Design review of a nanobody against a Cellvibrionales HPr domain

The starting design was a 123-residue nanobody (VHH), modelled with all three CDRs and part of its framework against an HPr domain-containing protein from Cellvibrionales. All structures and binding effects described here were computed, and none was measured.

Target sequence: MIKREVIIENKLGLHARAATKLARLASRYNSRAQVYKDDKSADVKSIISLLILEARCGTSLTFEFTGNDEEIVAMEVQRLVADKFGEDS

Starting nanobody: DVQLVESGGGLVQPGGSLRLSCAASGFTFSSYNLGWFRQAPGKEREFIGGISSSGGNIYYAVSVKGRFTISRDNSKNTLYLQMNSLRPEDTAVYYCAAERATASSGGGSPIYWGQGTLVTVSS

Co-folded model of the target and the binder:
């Protein structure tokens, strides 16, 4: 099990387009993926669960990955968030 | 055979109210997260709110918070959107969406979409 703490950096936050990219990336891997915002959680592979979190720019999220590819998916998710989900701002 | 069918759209004056329904079939309704989206002419589809499979987590977009209420009735396999204090900018096609709530050890679940119902807010 790997934990990764990230901060949402894109201006629009975890909106529909960003949530879709995150869920599709995580869905390429076998590991279970959970994300936490304070006391709320979501399955990272679920677009609607991610949207319900309401993670705005500046929000701190904790990801947990468990599986045989947990290190790879953790690295890829960390990169996607740092890249602002491919958004200019 | 997954189906989502929206109803309740129509023409309403500013300040009015409408209640949209989304009737679902072909899947275990209580195991799905549900959401409402809308798309105004010339704009991208917007997530306006959602409700978890348990019913315990409900989200509203800032544009509708305090005016719209989302609920689900698992005994009727129906998702609802109560829209109050409607404004001309709420004019859009409204879509319901469903996604399995279970944690996946493999690929993610698809999102199922309804065909949409038109809401027009005009005096």
């Amino acid at each position: 099990m790997i934990k990764r703490e990230v901060i949402i950096e894109n201006k629009l936050g975890l909106h529909a387009r960003a949530a879709t990219k995150l869920a599709r990336l995580a869905s390429r891997y076998n590991s279970r993926a959970q994300v936490y915002k304070d006391d709320k959680s979501a399955d990272v592979k679920s677009i609607i669960s991610l949207l319900i979190l309401e993670a705005r720019c500046g929000t701190s999220l904790t990801f947990e990955f468990t599986g045989n590819d947990e290190e790879i998916v953790a690295m890829e998710v960390q990169r996607l968030v740092a890249d602002k989900f491919g958004e200019d701002s | 055979d997954v189906q989502l069918v929206e109803s309740g759209g129509g023409l309403v004056q500013p300040g009015g109210s409408l209640r949209l329904s989304c009737a679902a079939s072909g899947f275990t309704f209580s195991s799905y997260n549900l959401g409402w989206f809308r798309q105004a002419p010339g704009k991208e589809r917007e997530f306006i709110g959602g409700i978890s499979s348990s019913g315990g987590n409900i989200y509203y977009a800032v544009s509708v918070k305090g005016r719209f209420t989302i609920s689900r009735d698992n005994s009727k396999n129906t998702l609802y959107l109560q829209m109050n204090s409607l404004r001309p900018e709420d004019t859009a096609v409204y879509y319901c969406a469903a996604e399995r709530a279970t944690a996946s050890s493999g690929g993610g679940s698809p999102i199922y979409w309804g065909q949409g119902t038109l809401v027009t807010v005009s005096s």

Numbering is sequential along each chain and follows no antibody scheme. In the nanobody's CDR3, E99 lay against target S46, I47 and I48, hydrogen bonding to the serine and to the backbone of both isoleucines. The backbone of A103, G106 and G108 bonded to target D43, K45 and S27, respectively, and I111 touched target I47. N33 in CDR1 met target I48 and S49, while Y59 in CDR2 rested on target I52 and E54. From the framework, F37 and F47 covered target L51, and E44 formed a salt bridge with target R17.

Each candidate was made from, and compared with, the best design so far, called the template.

The first candidate, Y59M, was predicted to be helpful and became the template. Methionine lay on target I52 and E54, as tyrosine had. A flexible side chain may have fitted the isoleucine better, but the unchanged contacts did not explain the gain.

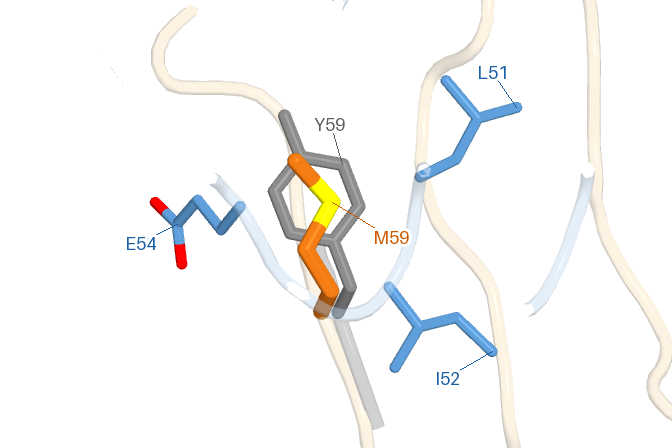
Y59M beside target L51, I52 and E54, with the old side chain in gray, the new one in orange and target residues in blue. Only one of the repeated predictions is pictured each time, with dashes for its possible hydrogen bonds; the discussion ignores those that don't recur across predictions.

E99F, in CDR3, was predicted to be very harmful. Glutamate had bonded to target S46 and the backbone of I47 and I48, whereas the variant could not be placed reliably. A phenyl ring cannot take over a carboxylate's hydrogen bonds, and its bulk may have added to the problem.

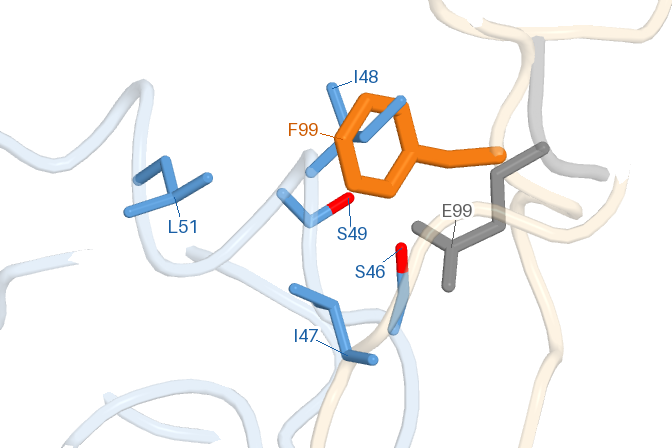
E99F laid onto the template's pose, with target S46 to S49 and L51.

The next candidate paired N33A in CDR1 with A103S in CDR3, and the prediction was that they were helpful together. A33 kept the contact with target I48 but gave up asparagine's hydrogen bond to S49. S103 lay against target D43, where alanine had bonded through its backbone, and nanobody I111 now also reached target I48. More nonpolar surroundings may have suited that isoleucine, though neither change could be credited alone. Both were carried forward.

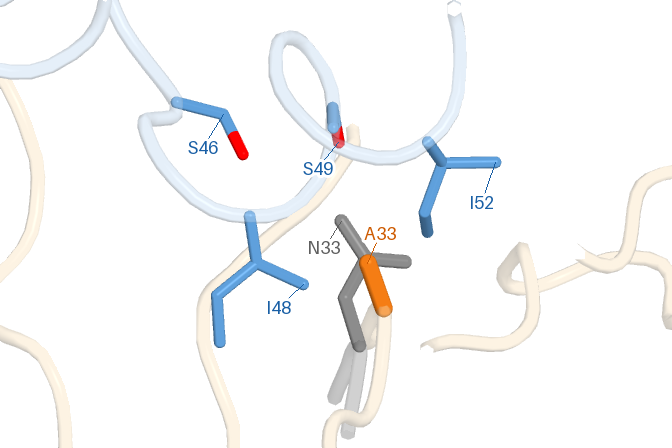
N33A with target S46, I48, S49 and I52.

Changing CDR1 by G35K was predicted to be severely harmful. Glycine had only grazed target I48, and with lysine no dependable binding arrangement emerged. There was probably too little room for a long side chain, and a charge would be poorly accommodated beside isoleucine.

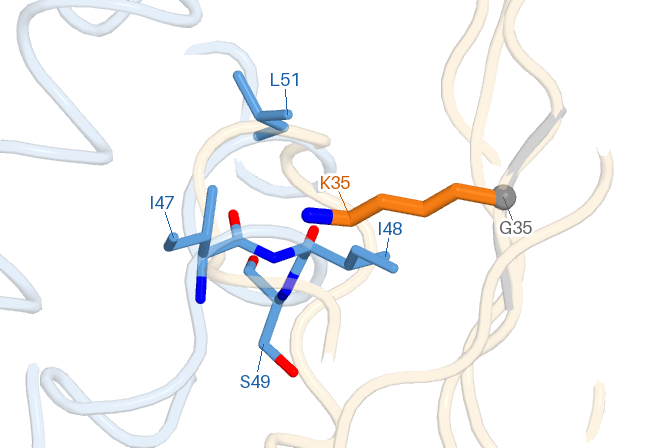
G35K laid onto the template's pose, near target I47, I48, S49 and L51.

N57Q, in CDR2, was predicted to be harmless but no improvement, so the template kept N57. Glutamine preserved the contact with target K40 and added a hydrogen bond to the backbone of S41. Such a bond may do little more than replace one to water.

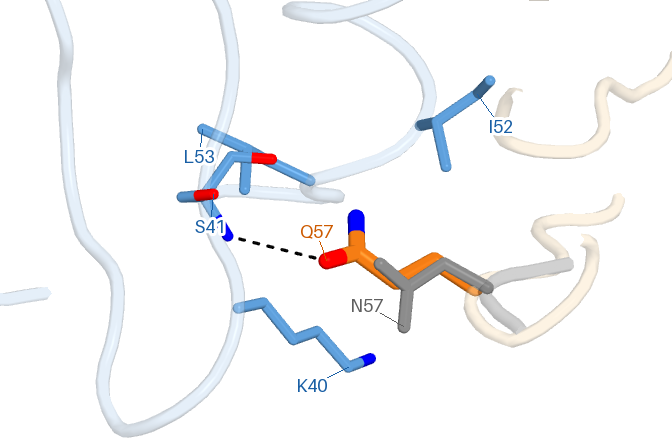
N57Q with target K40, S41, I52 and L53.

Two CDR3 changes, E99W and S104W, were jointly predicted to be highly harmful. The template had used E99 to hold target S46 to I48 and the S104 backbone to bond to target K45, but this candidate had no trustworthy placement. Given E99F, losing the glutamate could have been enough, and the effect of S104W remained unknown.

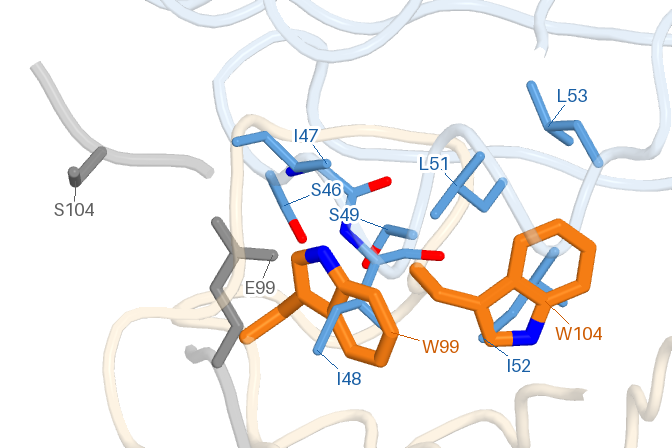
E99W and S104W laid onto the template's pose, with target S46 to S49 and L51 to L53.

G35L was predicted to be very harmful. Where glycine had scarcely reached target I48, leucine pressed on both I47 and I48, and the nanobody shifted. It gained contacts with target A16, L51 and S27, but nanobody N57, M59 and E99 lost their packing against target K40, E54 and I48, respectively. Leucine seemed to make room for itself at the expense of the wider fit.

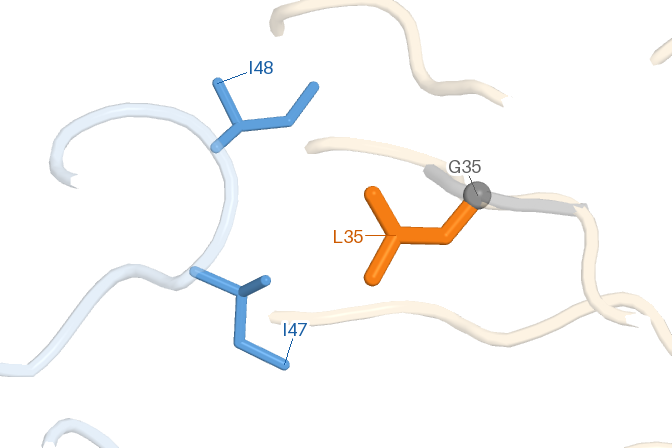
G35L with target I47 and I48, the template laid onto the new pose.

The CDR3 change S103R came out as harmless in prediction, with no advantage, and was not kept. Serine had rested against target D43, while arginine only brushed D43 and R32. No salt bridge formed with the aspartate, perhaps because target R32 discouraged another positive charge nearby.

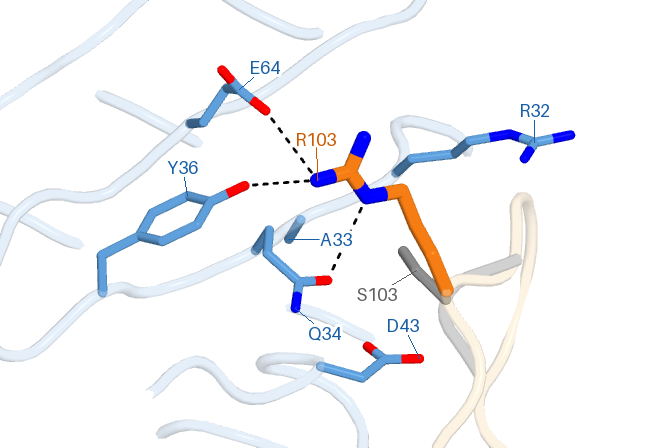
S103R with target residues including R32, Y36, D43 and E64.

For E99L, the predicted effect was strongly harmful. Glutamate's hold on target S46, I47 and I48 gave way to a complex too uncertain to interpret. Leucine might look like a match for two isoleucines, but what this position apparently needed to satisfy was their polar backbone.

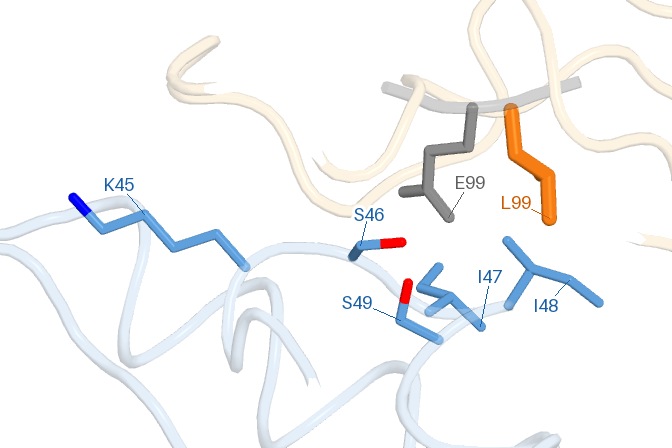
E99L beside target K45 to S49.

G50M, in CDR2, was predicted to be very harmful. Glycine had made only glancing contact with target I52, and the methionine variant found no convincing position. That slight contact may have marked a close approach with no space for a large side chain.

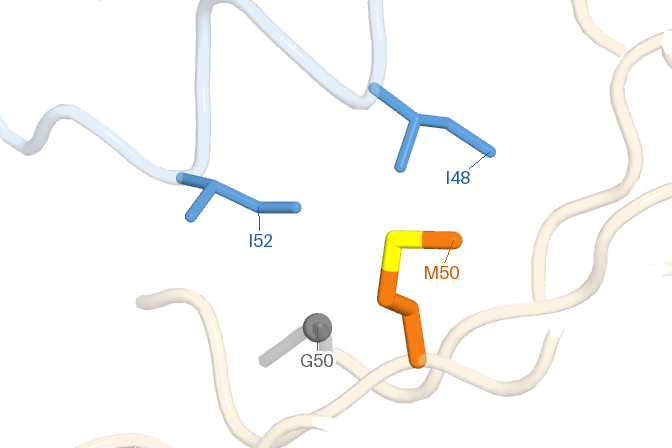
G50M with target I48 and I52.

S109L, in CDR3, was predicted to be helpful and joined the template. Serine had had no consistent partner, whereas leucine settled against target S46. The nanobody's R100 backbone gained a hydrogen bond to S46, and its S103 exchanged packing on target D43 for a further hydrogen bond while also touching K45. Nanobody G106 lost backbone bonds to target N30 and K45. Leucine may have steadied the loop in a shape that fitted better around S46.

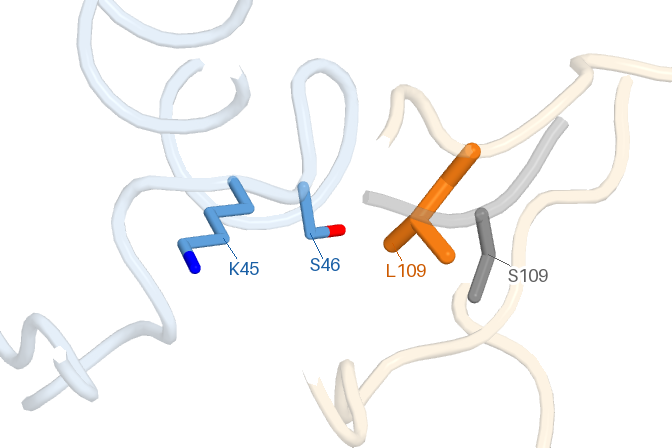
S109L with target K45 and S46.

At the base of CDR3, A98F was predicted to be severely harmful. Like alanine, phenylalanine hardly touched target I48, but the nanobody moved. Its F37 and L109 gained contacts with target I48 and I47, while A33 came off I48, and R100 and S103 lost their backbone bonds to target S46 and D43. The ring probably displaced its neighbours without adding useful contact of its own.

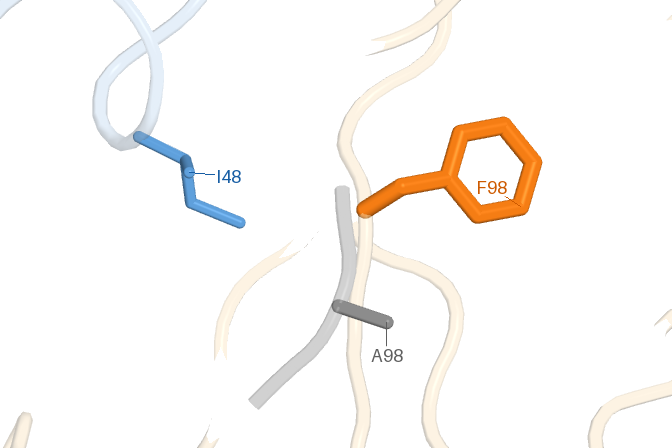
A98F beside target I48.

The candidate carrying G50L was predicted to be highly harmful. Glycine's light touch on target I52 was replaced by no reliable arrangement at all. A branched side chain thus fared like the flexible methionine, which supported a lack of space as the cause.

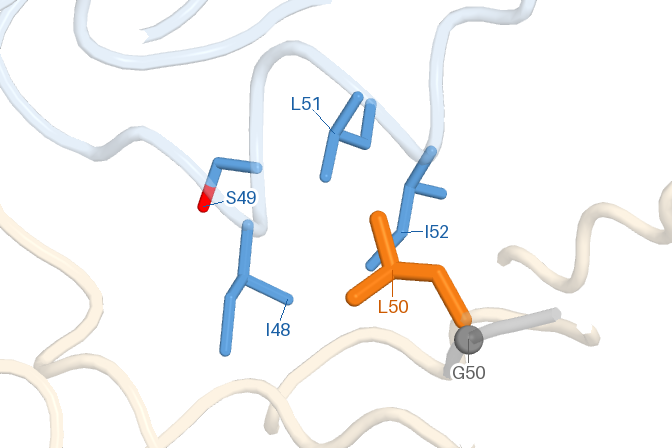
G50L laid onto the template's pose, with target I48, S49, L51 and I52.

A98V was predicted to be very harmful. Valine, like alanine, only skimmed target I48. Although nanobody F37 reached I48 and L109 reached target K45, the losses matched those of A98F: the packing of A33 and the backbone bonds of R100 and S103. Even two extra carbons appeared to be more than this position could hold.

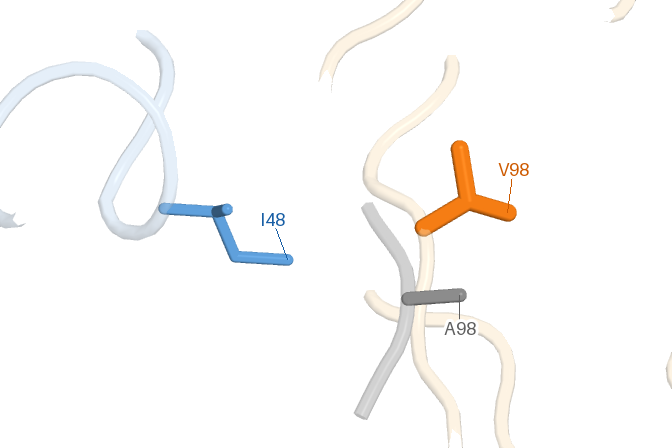
A98V beside target I48.

Prediction marked G35M as strongly harmful. With methionine replacing the glycine near target I48, the nanobody's placement became uncertain. Charged, branched and flexible nonpolar side chains had now all fared badly here, pointing to size as the shared problem.

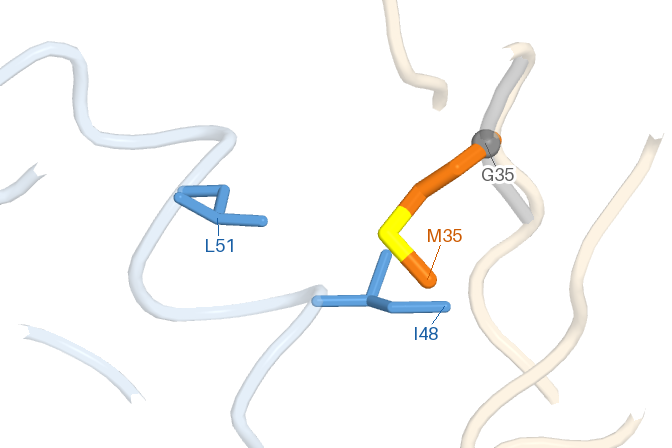
G35M laid onto the template's pose, with target I48 and L51.

M59I combined with E99T was predicted to be very harmful, and the template stood. The nanobody sat differently, with position 59 moving from target I52 and E54 to Y29, D69 and I72, and position 99 leaving target S46 to I48 for M75. Threonine was probably too short to reproduce glutamate's bonds, although the two changes were not tested separately.

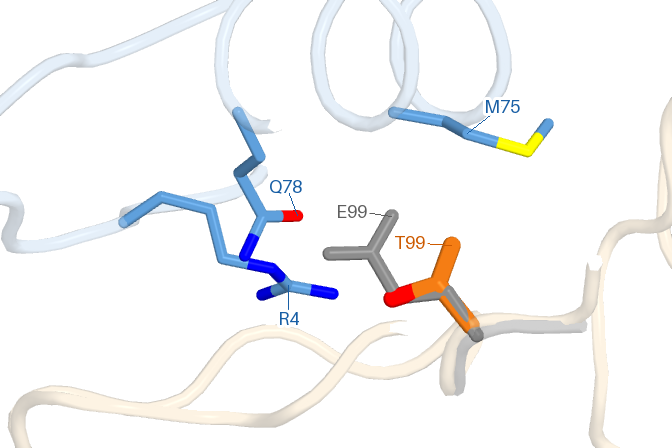
E99T with target R4, M75 and Q78, the template laid onto the new pose.

The best design carried N33A, Y59M, A103S and S109L. It was predicted to be a large improvement on the start, and its interface was modelled with confidence.

Final nanobody: DVQLVESGGGLVQPGGSLRLSCAASGFTFSSYALGWFRQAPGKEREFIGGISSSGGNIMYAVSVKGRFTISRDNSKNTLYLQMNSLRPEDTAVYYCAAERATSSSGGGLPIYWGQGTLVTVSS

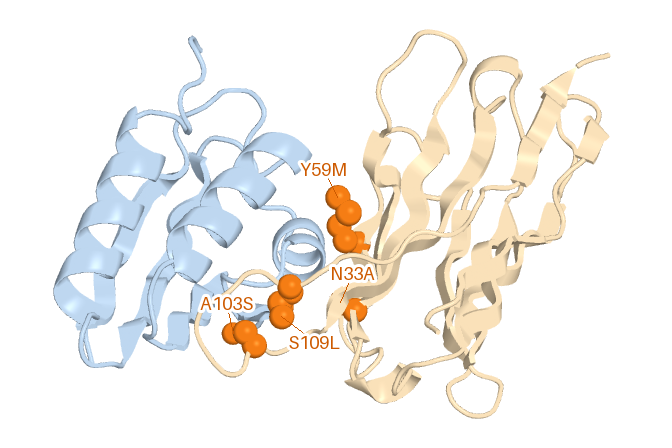
The whole final complex, with the target in pale blue, the nanobody in pale orange and the side chains changed from the start as orange spheres.

Overall, the predictions favored a binder that met target S46 to I48 with hydrogen bonds and covered the nearby nonpolar side chains. Glutamate at nanobody position 99 supplied the central bonds. Around it, the favored design had hydrophobic F47 on target L51, M59 on I52 and E54, L109 on S46 and I111 on I47 and I48, with a small A33 beside I48. Further contacts came from nanobody S103 at target D43 and K45, N57 at K40, and the backbone of R100 and G107 at S46 and S27. Longer polar side chains at nanobody positions 57 and 103 brought no predicted gain. The predictions argued most strongly against replacing E99 or enlarging G35, G50 or A98, three small nanobody residues whose sparse contacts apparently did not mean there was room to fill.